The binder covers a surface of YbaA, an uncharacterized protein from Escherichia coli O157:H7, where helices, strands and loops bring methionines and aromatic rings together with charged side chains. It is an antibody Fv, and much of its contact comes from CDR-H2.

Target sequence: MKYVDGFVVAVPADKKDAYREMAAKAAPLFKEFGALRIVECWASDVPDGKVTDFRMAVKAEENEEVVFSWIEYPSKEVRDAANQKMMSDPRMKEFGESMPFDGKRMIYGGFESIIDE

Starting binder: VH: EVQLVESGGGLVQPGGSLRLSCAASGFTFSDSIMNWVRQAPGKGLEWVGEILTQFLFGTTHYAESVKGRFTISRDDSKNSLYLQMNSLKTEDTAVYYCARFNGFYGYDDDDDYGTDPWGQGTTVTVSS VL: DIVMTQTPLSLSVTPGQPASISCKSSQSMLSKYLDTILNWVLQKPGQSPQRLIYEVSNLDSGVPDRFSGSGSGTDFTLKISRVEAEDVGVYYCMQLGKYPTFGQGTKLEIK

A model of the two together, with the target as the first chain:
Amino acid sequence: MKYVDGFVVAVPADKKDAYREMAAKAAPLFKEFGALRIVECWASDVPDGKVTDFRMAVKAEENEEVVFSWIEYPSKEVRDAANQKMMSDPRMKEFGESMPFDGKRMIYGGFESIIDE
Amino acid sequence: EVQLVESGGGLVQPGGSLRLSCAASGFTFSDSIMNWVRQAPGKGLEWVGEILTQFLFGTTHYAESVKGRFTISRDDSKNSLYLQMNSLKTEDTAVYYCARFNGFYGYDDDDDYGTDPWGQGTTVTVSS
Amino acid sequence: DIVMTQTPLSLSVTPGQPASISCKSSQSMLSKYLDTILNWVLQKPGQSPQRLIYEVSNLDSGVPDRFSGSGSGTDFTLKISRVEAEDVGVYYCMQLGKYPTFGQGTKLEIK
Repeated sequence: MKYVDGFVVAVPADKKDAYREMAAKAAPLFKEFGALRIVECWASDVPDGKVTDFRMAVKAEENEEVVFSWIEYPSKEVRDAANQKMMSDPRMKEFGESMPFDGKRMIYGGFESIIDE
Repeated sequence: EVQLVESGGGLVQPGGSLRLSCAASGFTFSDSIMNWVRQAPGKGLEWVGEILTQFLFGTTHYAESVKGRFTISRDDSKNSLYLQMNSLKTEDTAVYYCARFNGFYGYDDDDDYGTDPWGQGTTVTVSS
Repeated sequence: DIVMTQTPLSLSVTPGQPASISCKSSQSMLSKYLDTILNWVLQKPGQSPQRLIYEVSNLDSGVPDRFSGSGSGTDFTLKISRVEAEDVGVYYCMQLGKYPTFGQGTKLEIK
């Protein structure tokens, strides 16, 4: 079934528009390399947990909000090839210079779909 | 054993270019954020820039003093870090170190409890 | 950028006497969830820098217990309870927030 890359990242609340602009420019590149769908979600109703929560997961600072995002690919093979191409594409490196968040606190991983209804 | 070895330093004229290399061993290089730090003669340590991992698409960040002139790259298949220095100035004269700084990021199974290895340095002299 | 300011920039100490080095950051380094990544680095004469203390107060392996680190927020201190000849060199504080910055260094010499 589909293969999914998931992301959680803390973004300064005053950088929301900068983040949206970056994500909008990056999405076509992911699709060019084989992504089926890209979704970027800004925190709306994210509760604070006692044991864990989204904010703890990314060490969100007081002035930051959580972004929850994913990229759908047709297979792991397509996703792996896309990541290799993006590593060498100068358009992707350009986004790093203007990144509106601390990339070192982003969590990221690849997931196999086990239910897709 | 964790080891970083710089090479490629030398004498170059102002306006010239030079490419430094750093060979890494003893740790999972591809999981590590790598840094260049320099030290001008008789001066303190100055961070030059960093390059992030493949999960962050090899994103680079630079000190303002070198932005636009220096480019950091990595080749994870060769465990190698590079610094391309263009439009060199006399104030770029320094010993250049590669380093891995353990921080918030990436606890993996090879760690000597978050050691911060530095290379021995390679000297760049920019002079007419 | 977080600017790290060290004082003094030079320190001359009689063997066996204590030494203290201050490091102040331009912004608070307190965080709700993150440990403060404030490290101390020693560069001995003719050598590459090496980490001495990590996360404010934790001594690296092999570092004598006469070294200690303390501080919080913007004010950090490295202390040597009893200076010895092998302690000579330049001490840098270093923060590892978004990307590293160093203090100016404090040169420790034996009087």

All structures and binding outcomes here are computed predictions, not measurements. Numbering runs sequentially along each chain and follows no antibody scheme. Each variant is compared with the reference, the best design so far, and a change is carried forward only if it improves predicted binding.

## Heavy-chain E50Q

Heavy-chain E50, in CDR-H2, forms a salt bridge with target K104. Swap in E50Q and the Fv ends up a weaker binder in the prediction. No reliable pose emerges, but glutamine keeps the shape of glutamate while dropping its charge, so the lost salt bridge is the likely cause.

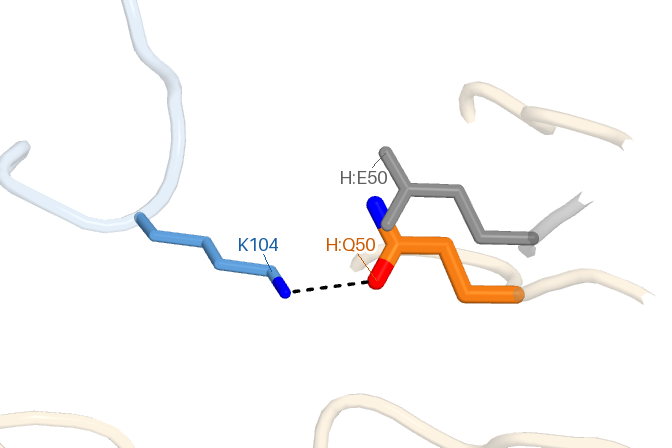
Heavy-chain E50Q beside target K104, with the old side chain gray, the new one orange and the target blue. In every panel, a dashed line is a polar contact in that particular model; the text goes by what most predictions agree on, which may be fewer bonds.

## Light-chain L96K

Light-chain L96, in CDR-L3, has no lasting contact with the target. For L96K, predicted binding is steady. The new lysine brings a positive charge near target K104, yet any repulsion is apparently mild or offset as contacts rearrange elsewhere.

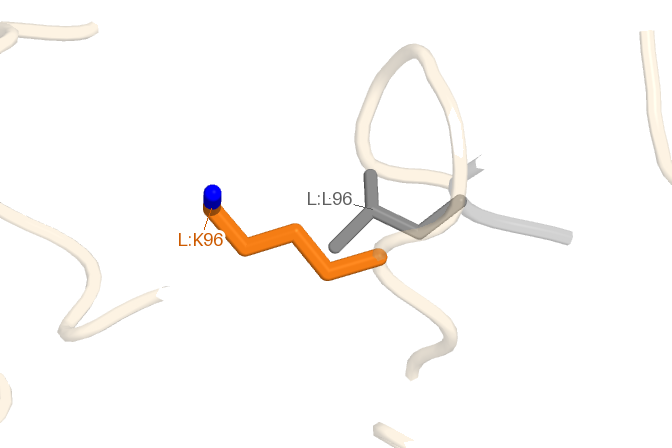
Light-chain L96K, with no target residue near enough to draw.

## Heavy-chain L56N

Heavy-chain L56, in CDR-H2, rests against target G103 and M106. Set against the reference, the L56N variant is predicted to bind equivalently. Asparagine only grazes those residues and target M99, which suggests that snug hydrophobic packing here is dispensable.

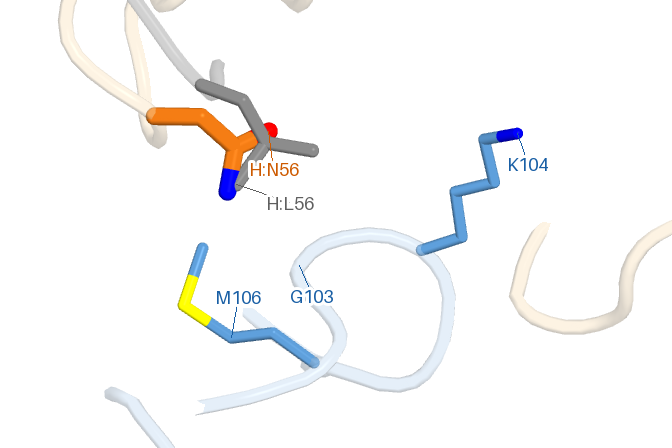
Heavy-chain L56N with target G103, K104 and M106.

## Heavy-chain G58Y

Heavy-chain G58, in CDR-H2, lies just within reach of target M87 and K93. Introducing G58Y compromises the predicted affinity. The variant cannot be placed on the target with confidence. There may be no room for a ring, or the loop may need a backbone conformation that glycine adopts easily.

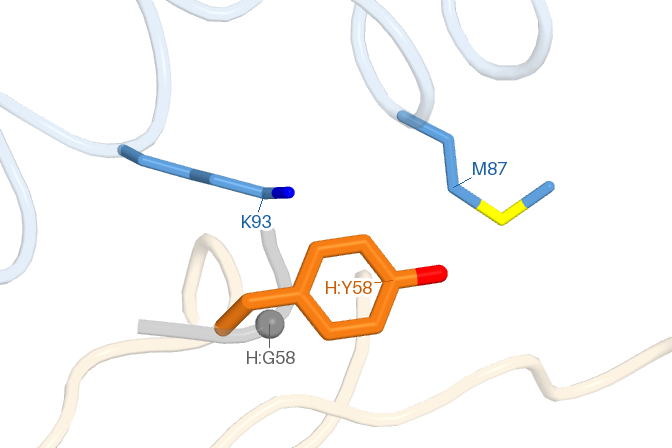
Heavy-chain G58Y with target M87 and K93.

## Light-chain L34Q

Light-chain L34, in CDR-L1, leans on target K59. L34Q has a neutral influence on modelled binding. Glutamine finds no stable partner, while heavy-chain T53 gains a hydrogen bond to target Y108. The leucine contact seems minor or readily compensated.

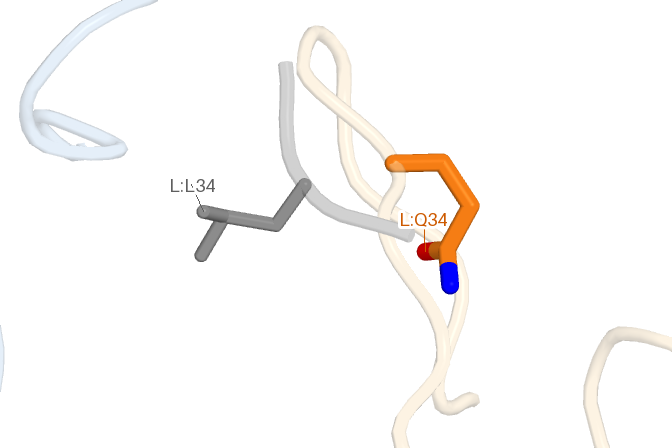
Light-chain L34Q, with the old binder overlaid on the new pose and no target residue near enough to draw.

## Heavy-chain L56F

This change puts a ring where heavy-chain L56 meets target G103 and M106. Next to the reference, the L56F variant is predicted to bind worse. There is no dependable pose to inspect, but since asparagine is tolerated, excess bulk is a plausible reason.

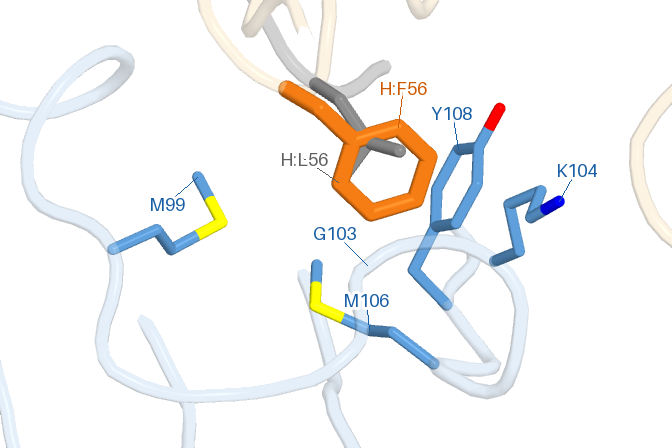
Heavy-chain L56F with target M99, G103, K104, M106 and Y108.

## Light-chain Y33M

Light-chain Y33, in CDR-L1, lies across target M56, K59 and A60. Swap in Y33M and the Fv is expected to bind much like the reference. Methionine touches target K59 and R105, apparently trading one set of contacts for another of similar worth.

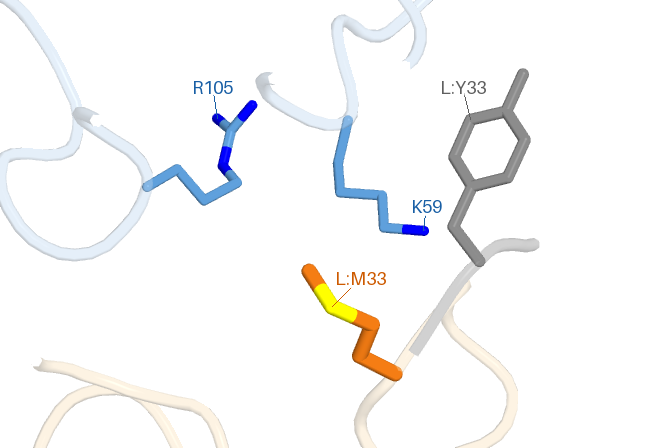
Light-chain Y33M with target K59 and R105, the old binder overlaid on the new pose.

## Light-chain K98W

Light-chain K98, in CDR-L3, hydrogen-bonds through its backbone to target K104. For K98W, computed binding is lower, and the pose is uncertain. A backbone bond could in principle survive the change, so the large indole may be crowding the loop out of position.

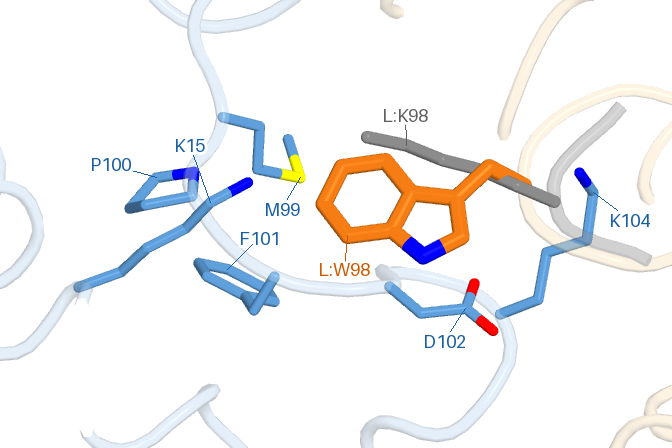
Light-chain K98W with target K15, M99, P100, F101, D102 and K104.

## Heavy-chain Y105W

Heavy-chain Y105, in CDR-H3, sits against target K104. Compared with the reference, the Y105W variant has equivalent predicted binding. Tryptophan keeps the lysine contact, so either ring appears able to cover this side chain, with no net return on the extra area.

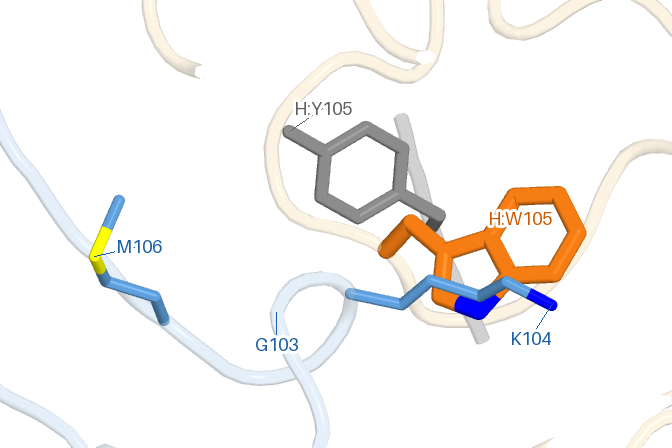
Heavy-chain Y105W with target G103, K104 and M106.

## Heavy-chain Q54K

Heavy-chain Q54, in CDR-H2, contacts M87 on a target helix. Introducing Q54K conserves the predicted affinity. Lysine only brushes the methionine, so this contact may count for little, or new packing by neighboring CDR-H2 residues may make up for it.

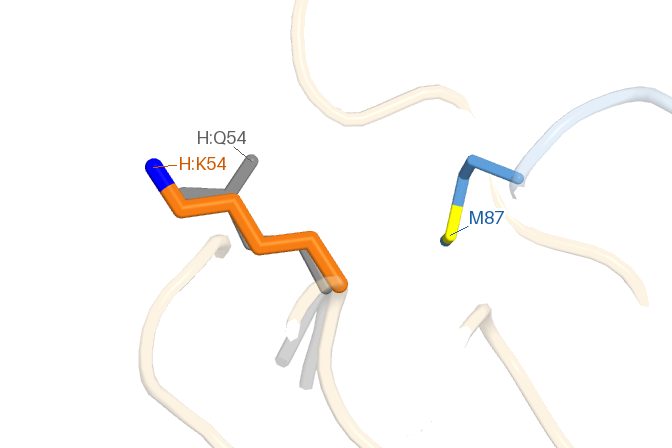
Heavy-chain Q54K with target M87.

## Heavy-chain T59L

Heavy-chain T59, in CDR-H2, touches target G96 and M99. T59L favors binding in the prediction and is carried forward, replacing the starting design as the reference. Leucine reaches target M92 and F95 while retaining G96, and heavy-chain T53 gains a hydrogen bond to target Y108. A longer, wholly nonpolar side chain probably suits this greasy helical patch better than threonine does.

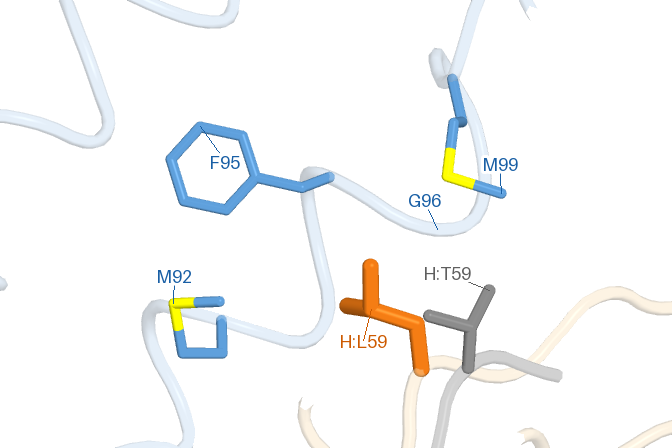
Heavy-chain T59L with target M92, F95, G96 and M99.

## Light-chain Y33N

In this reference, light-chain Y33 contacts target M56 and K59. The Y33N variant is predicted to bind equally well. Asparagine stays against target K59 and hydrogen-bonds to its backbone, again suggesting that the ring is optional.

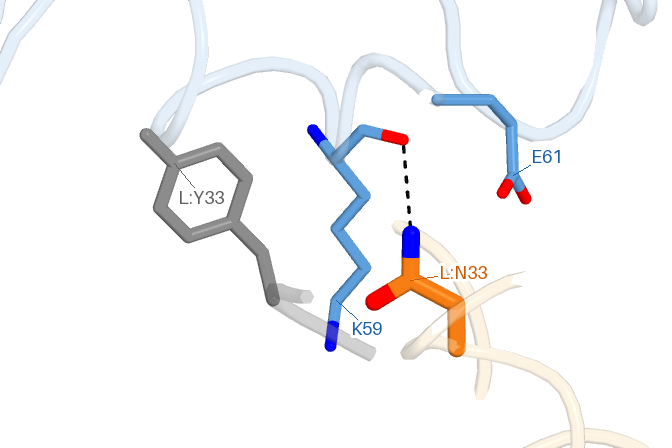
Light-chain Y33N with target K59 and E61, the old binder overlaid on the new pose.

## Light-chain Y33D

Here an acid replaces the same light-chain tyrosine beside target M56 and K59. Swap in Y33D and modelled binding ends up level with the reference. Aspartate makes no persistent contact, even with the lysine. With methionine, asparagine and aspartate all neutral, this position probably contributes little.

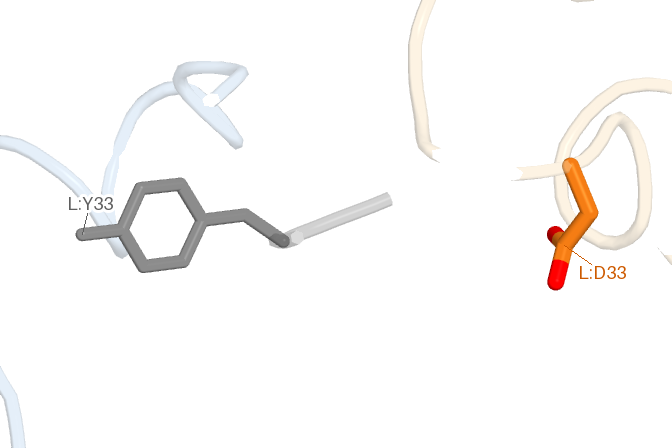
Light-chain Y33D, with the old binder overlaid on the new pose and no target residue near enough to draw.

## Heavy-chain F55T

Heavy-chain F55, in CDR-H2, presses against Y108 on a target strand. For F55T, predicted binding is lower. Threonine hardly reaches the tyrosine and the pose shifts: heavy-chain T53 loses its hydrogen bond to target Y108, and heavy-chain F57 leaves target F30. A side chain that branches at the beta carbon, right beside the backbone, may seat this loop poorly.

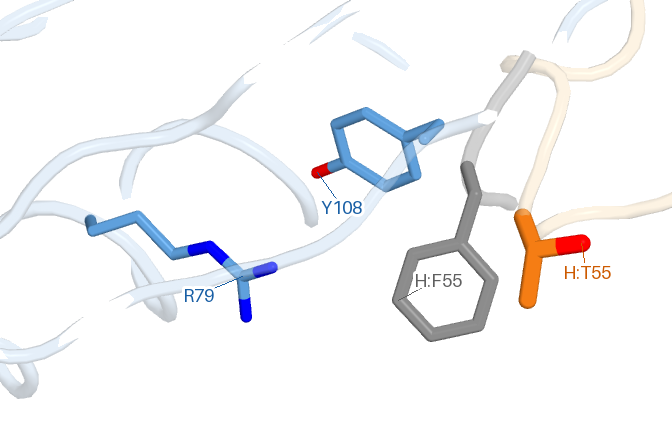
Heavy-chain F55T with target R79 and Y108.

## Heavy-chain I33F

Heavy-chain I33, in CDR-H1, flanks target K104. Weighed against the reference, the I33F variant is predicted to bind better, and the change joins T59L in the new reference. Phenylalanine touches the same lysine and nothing changes elsewhere, so the contacts alone do not explain the gain. The ring may cover the lysine's aliphatic stem more fully or add a cation–π interaction.

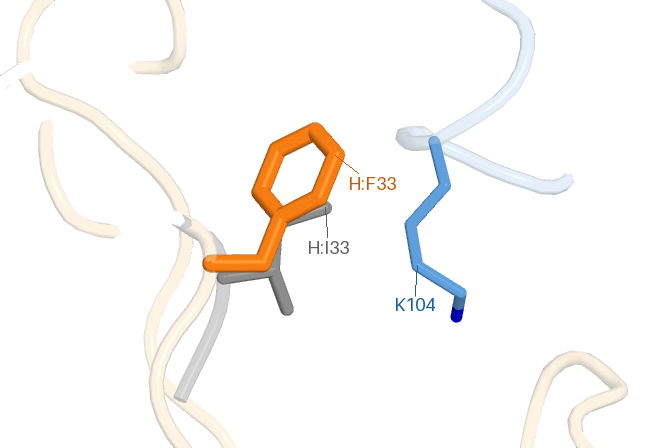
Heavy-chain I33F with target K104.

## Heavy-chain Q54V

Heavy-chain Q54 still rests on target M87. Introducing Q54V reduces the computed affinity. Valine contacts both target N83 and M87, but heavy-chain K67 loses a salt bridge to target E97, and light-chain K98 loses a hydrogen bond to the backbone of target M99. Given the earlier tolerance of lysine, the site may prefer a long, flexible, polar side chain.

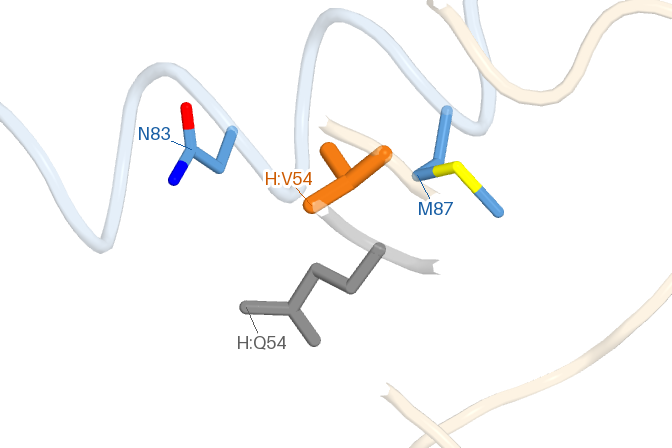
Heavy-chain Q54V with target N83 and M87.

## Heavy-chain F55I

An aliphatic side chain now replaces the heavy-chain F55 ring that meets target Y108. F55I disfavors binding in the prediction. Isoleucine keeps the contact, so touching the tyrosine is evidently not enough. It shares threonine's beta branch, which may be the common problem.

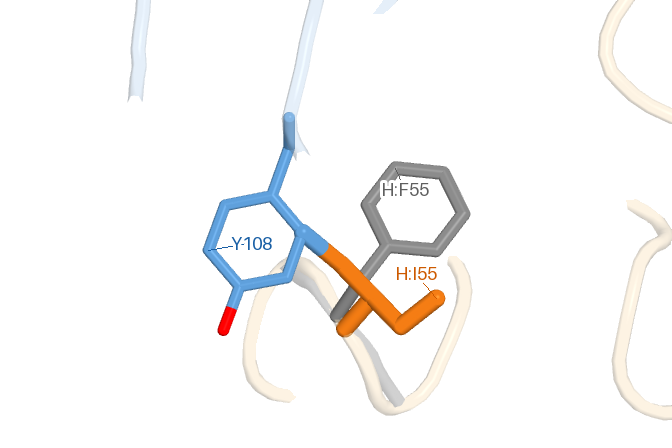
Heavy-chain F55I with target Y108.

## Heavy-chain F55N

This change puts a small amide in place of heavy-chain F55, beside target Y108. Next to the reference, the F55N variant is predicted to bind better, and it becomes the new reference. Asparagine holds the tyrosine contact, while heavy-chain L52, Q54 and L56 gain packing against target G103, N83 and Y108, respectively. Compact and unbranched at the beta carbon, it may let the loop settle in a way that phenylalanine, threonine and isoleucine do not.

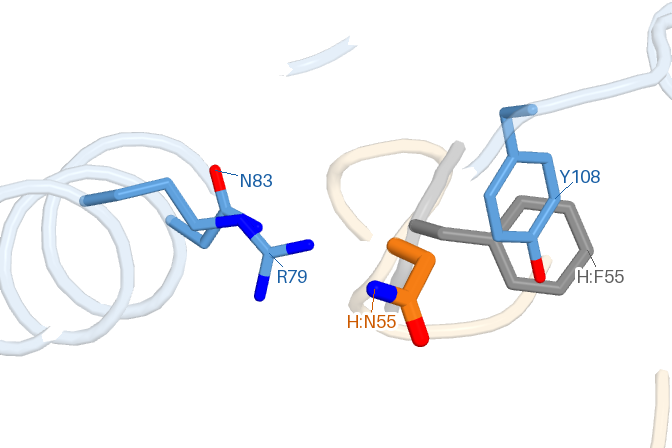
Heavy-chain F55N with target R79, N83 and Y108.

## Light-chain Y99H

Light-chain Y99, in CDR-L3, hydrogen-bonds to target E97 in this reference. Swap in Y99H and the Fv ends up a far weaker binder in the prediction. Histidine loses that bond and only skims target K104, while heavy-chain E50, L52 and F57 each give up some packing. The shorter side chain probably cannot reach the glutamate, and the disturbance appears to spread into CDR-H2.

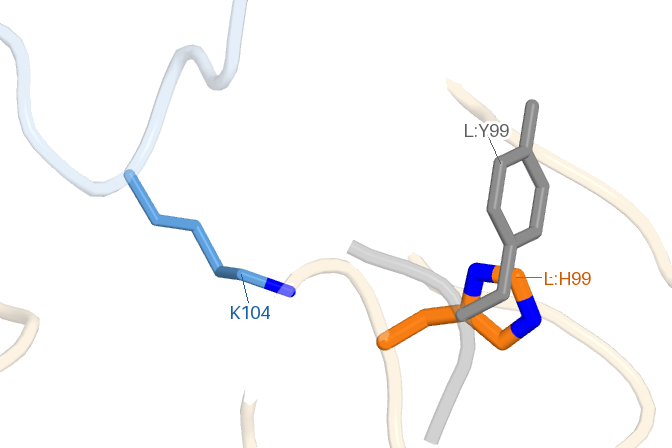
Light-chain Y99H with target K104, the old binder overlaid on the new pose.

## The resulting design

The best design carries heavy-chain I33F, F55N and T59L. It is predicted to bind far better than the starting Fv, although confidence in its modelled interface is only moderate.

Final binder: VH: EVQLVESGGGLVQPGGSLRLSCAASGFTFSDSFMNWVRQAPGKGLEWVGEILTQNLFGLTHYAESVKGRFTISRDDSKNSLYLQMNSLKTEDTAVYYCARFNGFYGYDDDDDYGTDPWGQGTTVTVSS VL: DIVMTQTPLSLSVTPGQPASISCKSSQSMLSKYLDTILNWVLQKPGQSPQRLIYEVSNLDSGVPDRFSGSGSGTDFTLKISRVEAEDVGVYYCMQLGKYPTFGQGTKLEIK

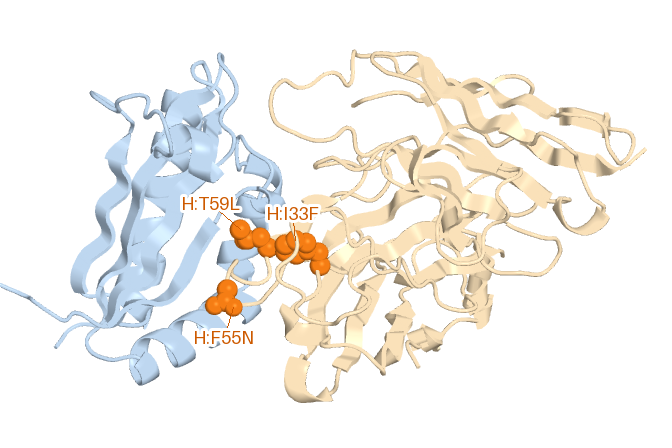
The whole final complex, with the target pale blue, the binder pale orange and the side chains changed from the start as orange spheres.

## What YbaA wants from a binder

The predictions favor surrounding target K104 with an acid at heavy-chain 50 and aromatic rings at heavy-chain 33 and 105. They also favor hydrophobic CDR-H2 side chains on the target's nonpolar patch. Heavy-chain L59 meets target M92, F95 and M99 in the final model, and heavy-chain F57 meets target F7, F30, M86 and M92, though no variant tests that residue. Beside target Y108, asparagine is the preferred residue among those tried at heavy-chain 55.

On the light chain, the predictions favor keeping Y99 for its hydrogen bond to target E97, and K98, which bonds to the target backbone at G96 and M99. Light-chain 33, 34 and 96 accept the changes tried without benefit.

They disfavor neutralizing heavy-chain E50, placing beta-branched residues at heavy-chain 54 or 55, and adding bulky rings at heavy-chain 56 or 58 or light-chain 98. The largest predicted penalty comes from shortening light-chain Y99 to histidine.